# Changing an antibody Fv against a KaiB domain protein

The binder covers a helical face of its target, a KaiB domain protein, along with neighbouring loops. This surface mixes charged arginines and glutamates with hydrophobic leucines and a methionine.

Target sequence: MSVSDRSDPGANGLLRLYVAGDAPGARRALENRLRIMEELAGGIEIQIVDVLAHPEEAERAGILATPTLSDESTTPPRRLIGDISNIAQVLDYFGYRKKDSGYDHS

Starting Fv: VH: QVQLQQSGPRLVRPSQTLSLTCAISGDSISNIDYFWSWIRQSPSRGLEWLGRTVAISPPLNDYAVSVKSRITVNPDTSRNQFTLQLNSVTPEDTALYYCARLLIGRGIRAFDYWGQGTLVTVSS VL: QSALTQPASVSGSPGQSITISCTGTSSDGEYHGYFSWYQQHPDKAPKVLLYDASKRPSGVSSRFSGSKSGNTASLTISGLQAEDQADYHCSSKTSDKQYVFGGGTKLTVL

In silico complex, binder last:
């Protein structure tokens, strides 16, 4: 059995990335999602929500623009709308702190 | 259950292109949480990561600096496989080549499935 | 320039414990937190032993444990057995999105 087993003892948190189909901004957001996930010690899951396939989820969450990266564990949710290409600023915005071996969520 | 099966020529002449294929069974190349990777091994260099692809459209690829000018990795979603092309080879490219899956979801960062290896000799 | 340094060889007797170190350079130290370890028997592909420095996949013996301090990761094998005789490789990611491997350590079980 390998690391592909879905049991993950160290997952730090869950963000949601709202995108609209294959729009130009959607591809860039998906690329940056992978890069953000690579940077975090202890890991973070970024769930993709395609608002064209799931408009009810976007409406319920109050998503007015895409792409939007949202931390819905807080009240109100913390959100970044638009370009998430500056990985360090994105991590700082969501409260991930730099450590000796990478970023970590305190 | 997940298996990576390699194929391709084992002898390549200098200056030509080394081409290898990695076929995936028990998983889909289109899974966005996996990087489909090539790694080679030689006595002088040990294990050396060469590059990776994620099979979105167009593919998201990253390559090792040492080979970036000569390498291409191509996913083929219709055949559930990916390829390595390394141009302008020299005898220093002689190595045992592996394909491998890198899982990054849920904080995991490991090459968890490897192909069987293909020893490629670059010689006249 | 980032590189991962491992001892070339290590040995131990059955039943003993041994530790293999893997040290990255300080120039990229902030991103060397994602150490993984691989066991490779002769003529076989590497097999993952540890990820995230210390976590074991299902099916890997609890005799394999790991730790990290700064840019140095350590693999400890307790209760050495003959089948532990193999090459051991560490791996990490650098700040420039490159994946790197250590030079490998040959473990001999005497």
């Amino acid at each position: 059995m390998s690391v592909s087993d879905r049991s993950d003892p160290g997952a730090n948190g869950l963000l949601r990335l709202y995108v609209a189909g294959d729009a130009p901004g959607a591809r860039r957001a998906l690329e940056n999602r992978l890069r953000i996930m690579e940077e975090l010690a202890g890991g973070i899951e970024i769930q993709i929500v395609d608002v064209l396939a799931h408009p009810e989820e976007a409406e319920r969450a109050g998503i007015l623009a895409t792409p939007t990266l949202s931390d819905e564990s807080t009240t109100p949710p913390r959100r970044l709308i638009g370009d998430i290409s500056n990985i360090a600023q994105v991590l700082d915005y969501f409260g991930y702190r730099k450590k000796d071996s990478g970023y970590d969520h305190s | 259950q997940v298996q990576l099966q390699q194929s391709g020529p084992r002898l390549v002449r200098p200056s030509q292109t080394l081409s290898l294929t990695c076929a995936i069974s028990g998983d889909s190349i289109s899974n966005i949480d996996y990087f489909w990777s090539w790694i080679r091994q030689s006595p002088s260099r040990g294990l050396e990561w060469l590059g990776r692809t994620v099979a979105i459209s167009p593919p998201l690829n990253d390559y090792a600096v040492s080979v970036k000018s000569r390498i291409t990795v191509n996913p083929d979603t219709s055949r559930n496989q990916f390829t390595l092309q390394l141009n302008s080879v020299t005898p220093e490219d002689t190595a045992l080549y592996y394909c491998a899956r890198l899982l990054i979801g849920r904080g995991i960062r490991a090459f968890d499935y490897w192909g069987q290896g293909t020893l490629v000799t670059v010689s006249s | 320039q980032s590189a991962l340094t491992q001892p070339a060889s290590v040995s131990g007797s059955p039943g003993q414990s041994i530790t293999i170190s893997c040290t990255g350079t300080s120039s990229d130290g902030e991103y060397h937190g994602y150490f993984s370890w691989y066991q490779q028997h002769p003529d076989k592909a590497p097999k993952v032993l540890l990820y995230d420095a210390s976590k074991r996949p299902s099916g890997v013996s609890s005799r394999f444990s790991g730790s990290k301090s700064g840019n140095t990761a350590s693999l400890t094998i307790s209760g050495l057995q003959a089948e532990d005789q193999a090459d051991y490789h560490c791996s990490s990611k650098t700040s420039d999105k490159q994946y790197v491997f250590g030079g490998g350590t040959k473990l001999t079980v005497l």

Binder residues carry a VH or VL label, and unlabelled residues belong to the target. Numbering is sequential along each chain. All structures and binding outcomes here are computer predictions rather than measurements. Each variant is built on the best design so far, the incumbent, and compared with it.

## VH V to T at position 54 and R to K at position 109

Does this pair make the association less stable? No, it is predicted to become more stable.

VH V54 rests against L34, which threonine only grazes. VH R109 hydrogen-bonds to the backbone of M37, E38 and L40, while lysine keeps the L40 bond and the packing against E38. Elsewhere, VH I56 gains contact with E31, VH L60 with R35 and VL Y31 with K98, while VH F35 leaves E38. Neither change can take sole credit, and both enter the incumbent.

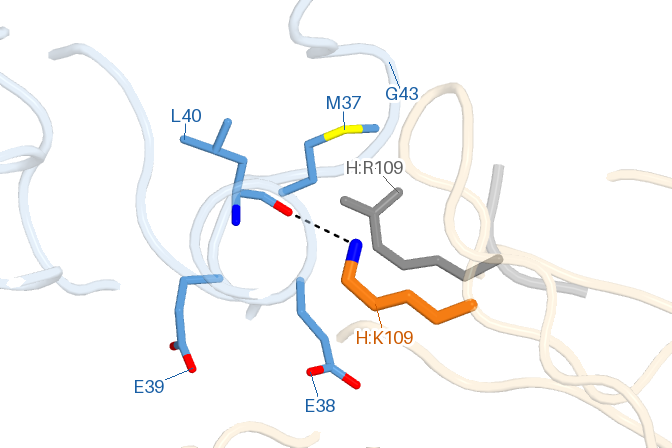
VH R to K at position 109 near M37, E38 and L40, with the old side chain gray, the new one orange and target residues blue. The close-ups each come from a single predicted structure, whose polar contacts are dashed; some don't hold up in repeat predictions, and the text doesn't count them.

## VH F to Y at position 35 and VL Y to R at position 31

Do these changes favour binding or disfavour it? They strongly disfavour it in the prediction.

In the incumbent, VH F35 lies against L34, and VL Y31 against K98 and G102. The variant cannot be placed reliably on the target, so its contacts cannot separate the two effects. Both changes are dropped.

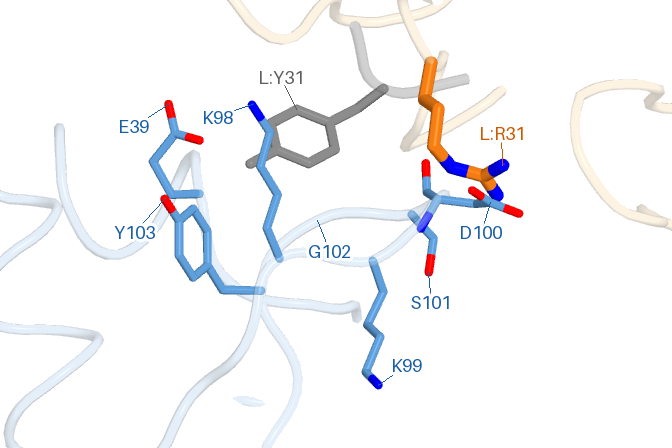
VL Y to R at position 31, overlaid on the incumbent's pose near K98, D100 and G102.

## VL Y to R at position 31

How would binding shift with this arginine alone? It is predicted to weaken.

A salt bridge to D100 replaces the ring's packing against K98 and G102, apparently a poor trade. The loss is smaller than with the pair, suggesting that tyrosine at VH 35 adds to the harm there. The incumbent stays.

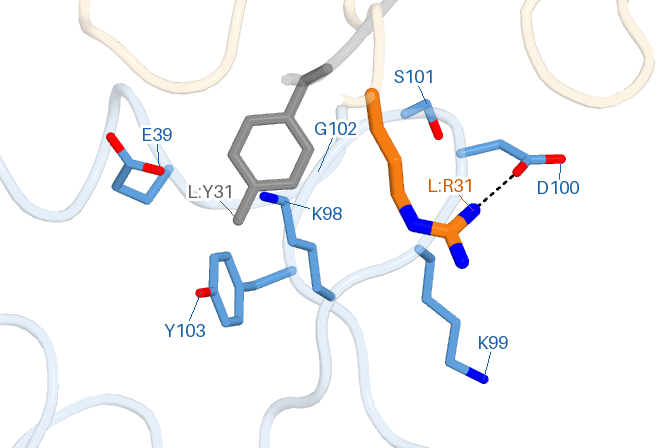
VL Y to R at position 31 beside K98, D100 and G102.

## VH N to Y at position 61

Say we put tyrosine here: gain, loss or no real change in binding? A large predicted loss.

VH N61 only brushes R35, and the variant has no dependable pose. So faint a contact does not explain the result, though the bulky ring might disturb the binder's loop. Asparagine stays.

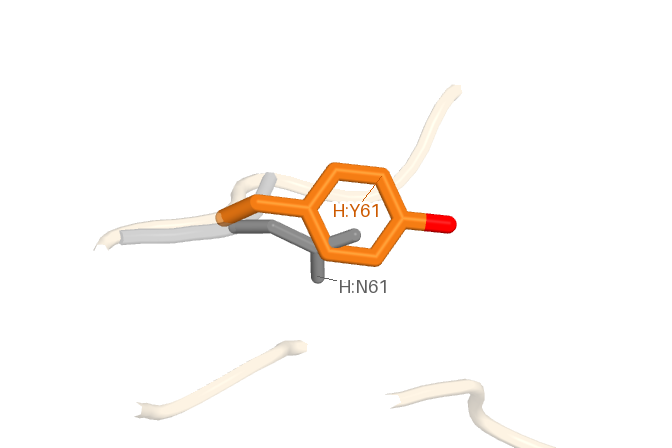
VH N to Y at position 61, overlaid on the incumbent's pose, with no target residue close enough to draw.

## VH R to Q at position 106

Does glutamine make the association less stable? No, computed stability is about the same.

VH R106 touches E45 and the similarly charged R6. Glutamine removes that repulsion and has a backbone hydrogen bond to E45, but the packing goes, as do contacts from VH S57 to R27 and VL K97 to R35. These effects may cancel, and the incumbent stands.

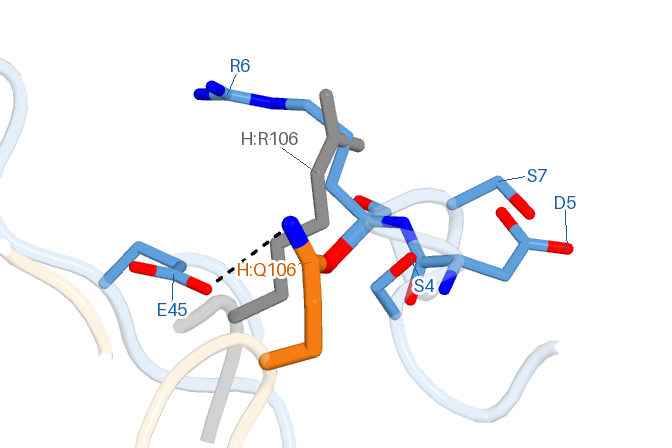
VH R to Q at position 106 near R6 and E45.

## VL K to V at position 93

Does valine favour binding or disfavour it? It heavily disfavours modelled binding.

VL K93 lies along E38 and forms a salt bridge with E39. No trustworthy pose emerges with valine, which probably lacks both the reach and the charge for this acidic pair. Lysine stays.

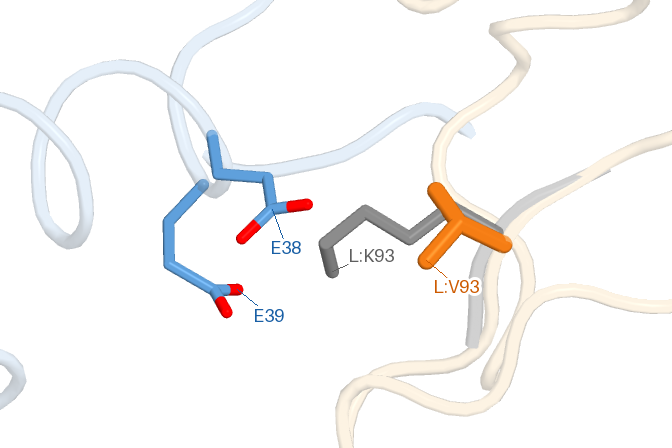
VL K to V at position 93, overlaid on the incumbent's pose beside E38 and E39.

## VH S to E at position 57

How would binding shift if the binder took on this glutamate? It is expected to weaken.

The backbone hydrogen bond from VH S57 to R27 gives way to a glancing contact with E31, where like charges may repel. The pose shifts, VH L60 leaves E31, and VH D62 loses its salt bridge to R35. The change is dropped.

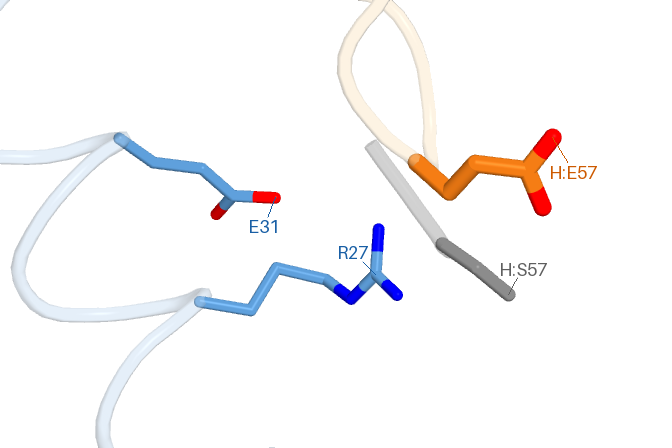
VH S to E at position 57 near R27 and E31.

## VH I to L at position 108

Say we swap in leucine: gain, loss or no real change? A predicted loss.

VH I108 nestles against V3, whereas leucine finds no lasting target contact. VL Y31 also moves from K98 to S101. Leucine and isoleucine are the same size, so branching seems to matter. Isoleucine stays.

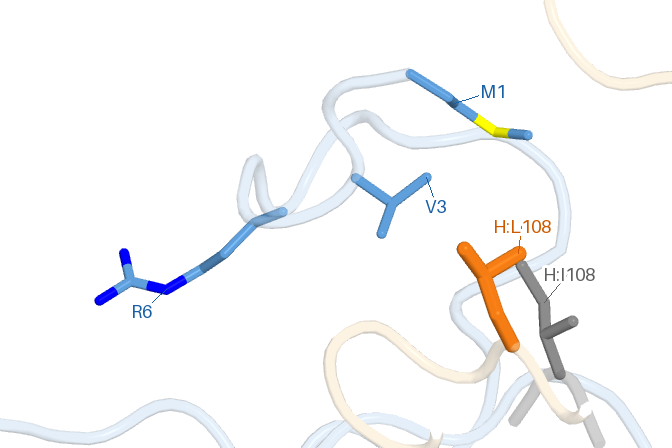
VH I to L at position 108 near M1, V3 and R6.

## VH I to N at position 56 and VL G to F at position 33

Do these changes make the association less stable? Yes, modelled stability falls.

Asparagine keeps the contact VH I56 makes with E31. VL G33 skims D100 and S101, while phenylalanine reaches K98 and G102. VH S57 loses its bond to R27. The contacts do not clearly explain the loss or single out either change, and neither is kept.

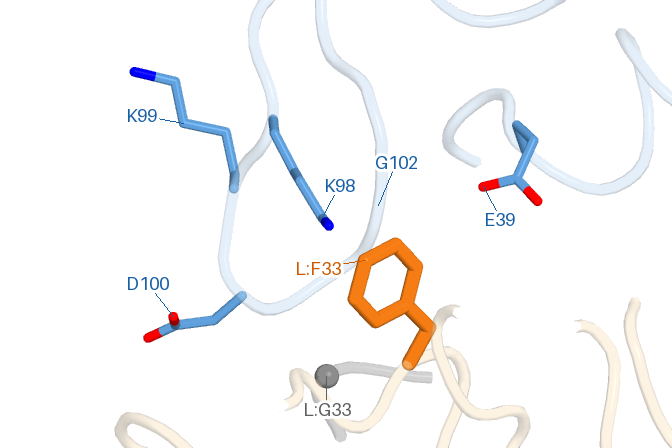
VL G to F at position 33 near K98 and G102, with the old binder overlaid on the new pose.

## VL G to R at position 33 and Y to A at position 99

Does this pair favour binding or disfavour it? It is predicted to disfavour it sharply.

VL G33 hardly meets the target, but VL Y99 both presses against E38 and hydrogen-bonds to it. Losing that ring and hydroxyl is a plausible cause, though with two changes and no reliable pose this is uncertain. The incumbent stands.

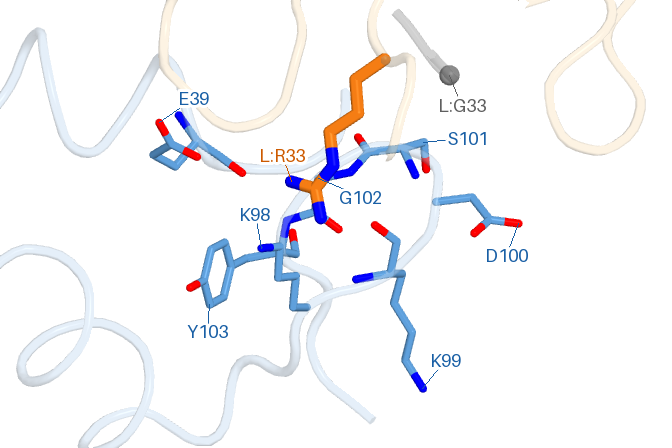
VL G to R at position 33, overlaid on the incumbent's pose near D100 and S101.

## VH L to A at position 103

How would binding shift with alanine here? It is predicted to strengthen.

VH L103 only grazes V3, and alanine makes no persistent contact. The pose shifts: VH I32 meets L30 and VL Y34 bonds to the E38 backbone, while VH S57 releases R27 and VL Y31 leaves K98. Removing bulk may let the binder settle better. This variant becomes the incumbent.

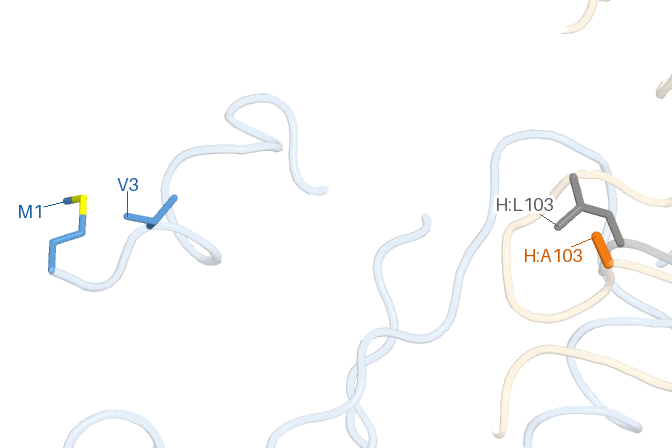
VH L to A at position 103 near M1 and V3.

## VH L to T at position 60

Say we introduce threonine: gain, loss or no real change? A predicted gain.

VH L60 rests against E31 and R35. Threonine keeps the E31 contact and adds a hydrogen bond, so its hydroxyl may suit this charged patch. VH F35 also gains contact with R35, and VL K68 bonds to the D100 backbone. The change is carried forward.

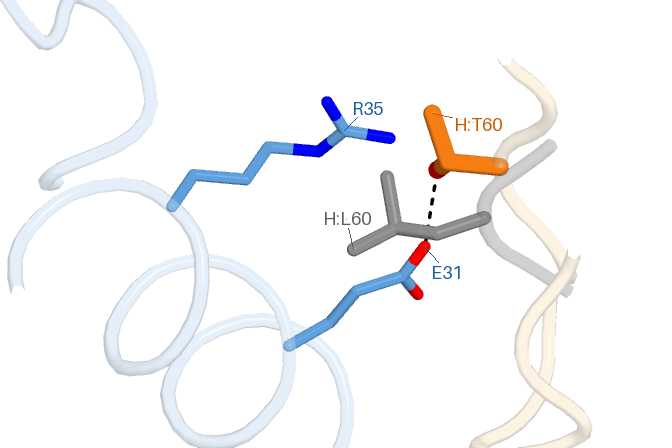
VH L to T at position 60 beside E31 and R35.

## VL Y to L at position 34

Does leucine make the association less stable? No, predicted stability is about the same.

VL Y34 hydrogen-bonds to the backbone of L40, A41 and S101 and touches G102. Leucine instead leans on E38, while VH T60 gains a backbone bond to R35. The new contacts may offset the lost ones. The incumbent keeps tyrosine.

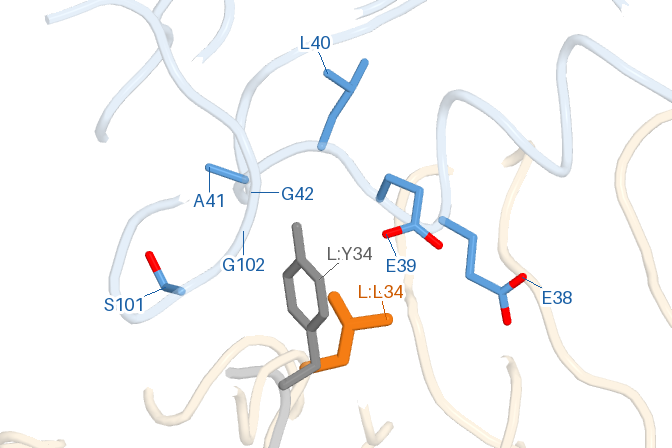
VL Y to L at position 34 among E38, L40, A41 and S101.

## VL G to K at position 33

Does lysine favour binding or disfavour it? Neither, the prediction suggests.

Lysine lies against D100, which glycine only brushes, but forms no salt bridge. Tolerance of a long positive side chain here points to removal of VL Y99 as the likelier problem in the earlier pair. Glycine stays.

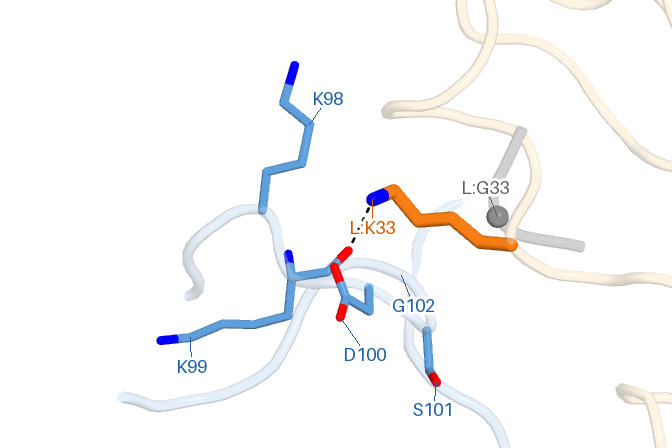
VL G to K at position 33 near D100 and S101.

## VH R to K at position 106

How would binding shift with this lysine? It is not expected to shift.

VH R106 sits near the positive R6, while lysine has no consistent target partner. VH T60 trades its E31 hydrogen bond for a backbone bond to R35. As with glutamine, the position seems tolerant, and the incumbent stays.

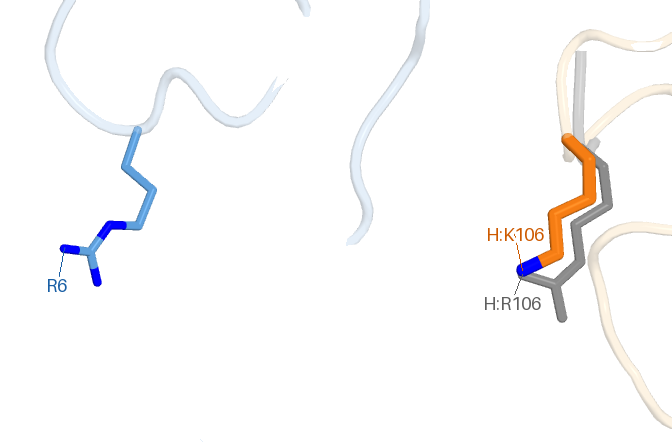
VH R to K at position 106 near R6.

## What this target wants from a binder

The best design carries VH T54, T60, A103 and K109, and its predicted binding is far better than that of the starting Fv.

Final Fv: VH: QVQLQQSGPRLVRPSQTLSLTCAISGDSISNIDYFWSWIRQSPSRGLEWLGRTTAISPPTNDYAVSVKSRITVNPDTSRNQFTLQLNSVTPEDTALYYCARLAIGRGIKAFDYWGQGTLVTVSS VL: QSALTQPASVSGSPGQSITISCTGTSSDGEYHGYFSWYQQHPDKAPKVLLYDASKRPSGVSSRFSGSKSGNTASLTISGLQAEDQADYHCSSKTSDKQYVFGGGTKLTVL

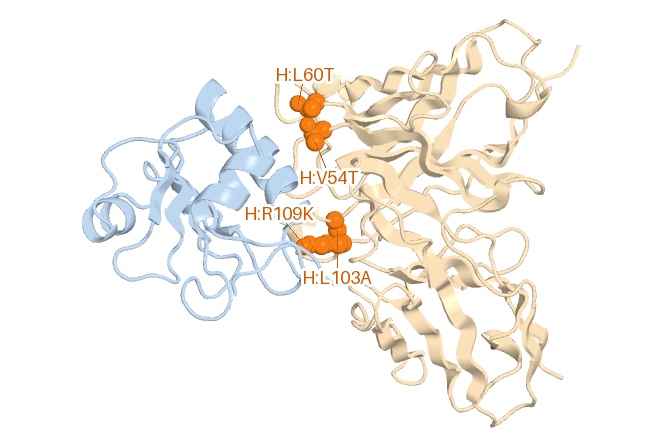
The final complex, with the target pale blue, the binder pale orange and side chains that differ from the start as orange spheres.

The predictions favour a binder that meets the helix's charges. VL K93 pairs with E39, while VH R52 and VL Y99 engage E38. Acidic VH D33 and VH D62 pair with R33 and R35. Among these, the variants best support a long positive side chain at VL 93 and, less directly, tyrosine at VL 99.

Hydrophobic VH I32, VH F35 and VH I104 cover L30, L34 and M37, and VH K109 bonds to the backbone at the helix's end. The predictions also favour a small residue at VH 103, a small hydrogen-bonding one at VH 60, isoleucine over leucine at VH 108 and tyrosine over arginine at VL 31. VH 106 and VL 34 tolerate the substitutions tried.

Changes to avoid, on these predictions, include valine at VL 93, tyrosine at VH 61, glutamate at VH 57 and possibly tyrosine at VH 35.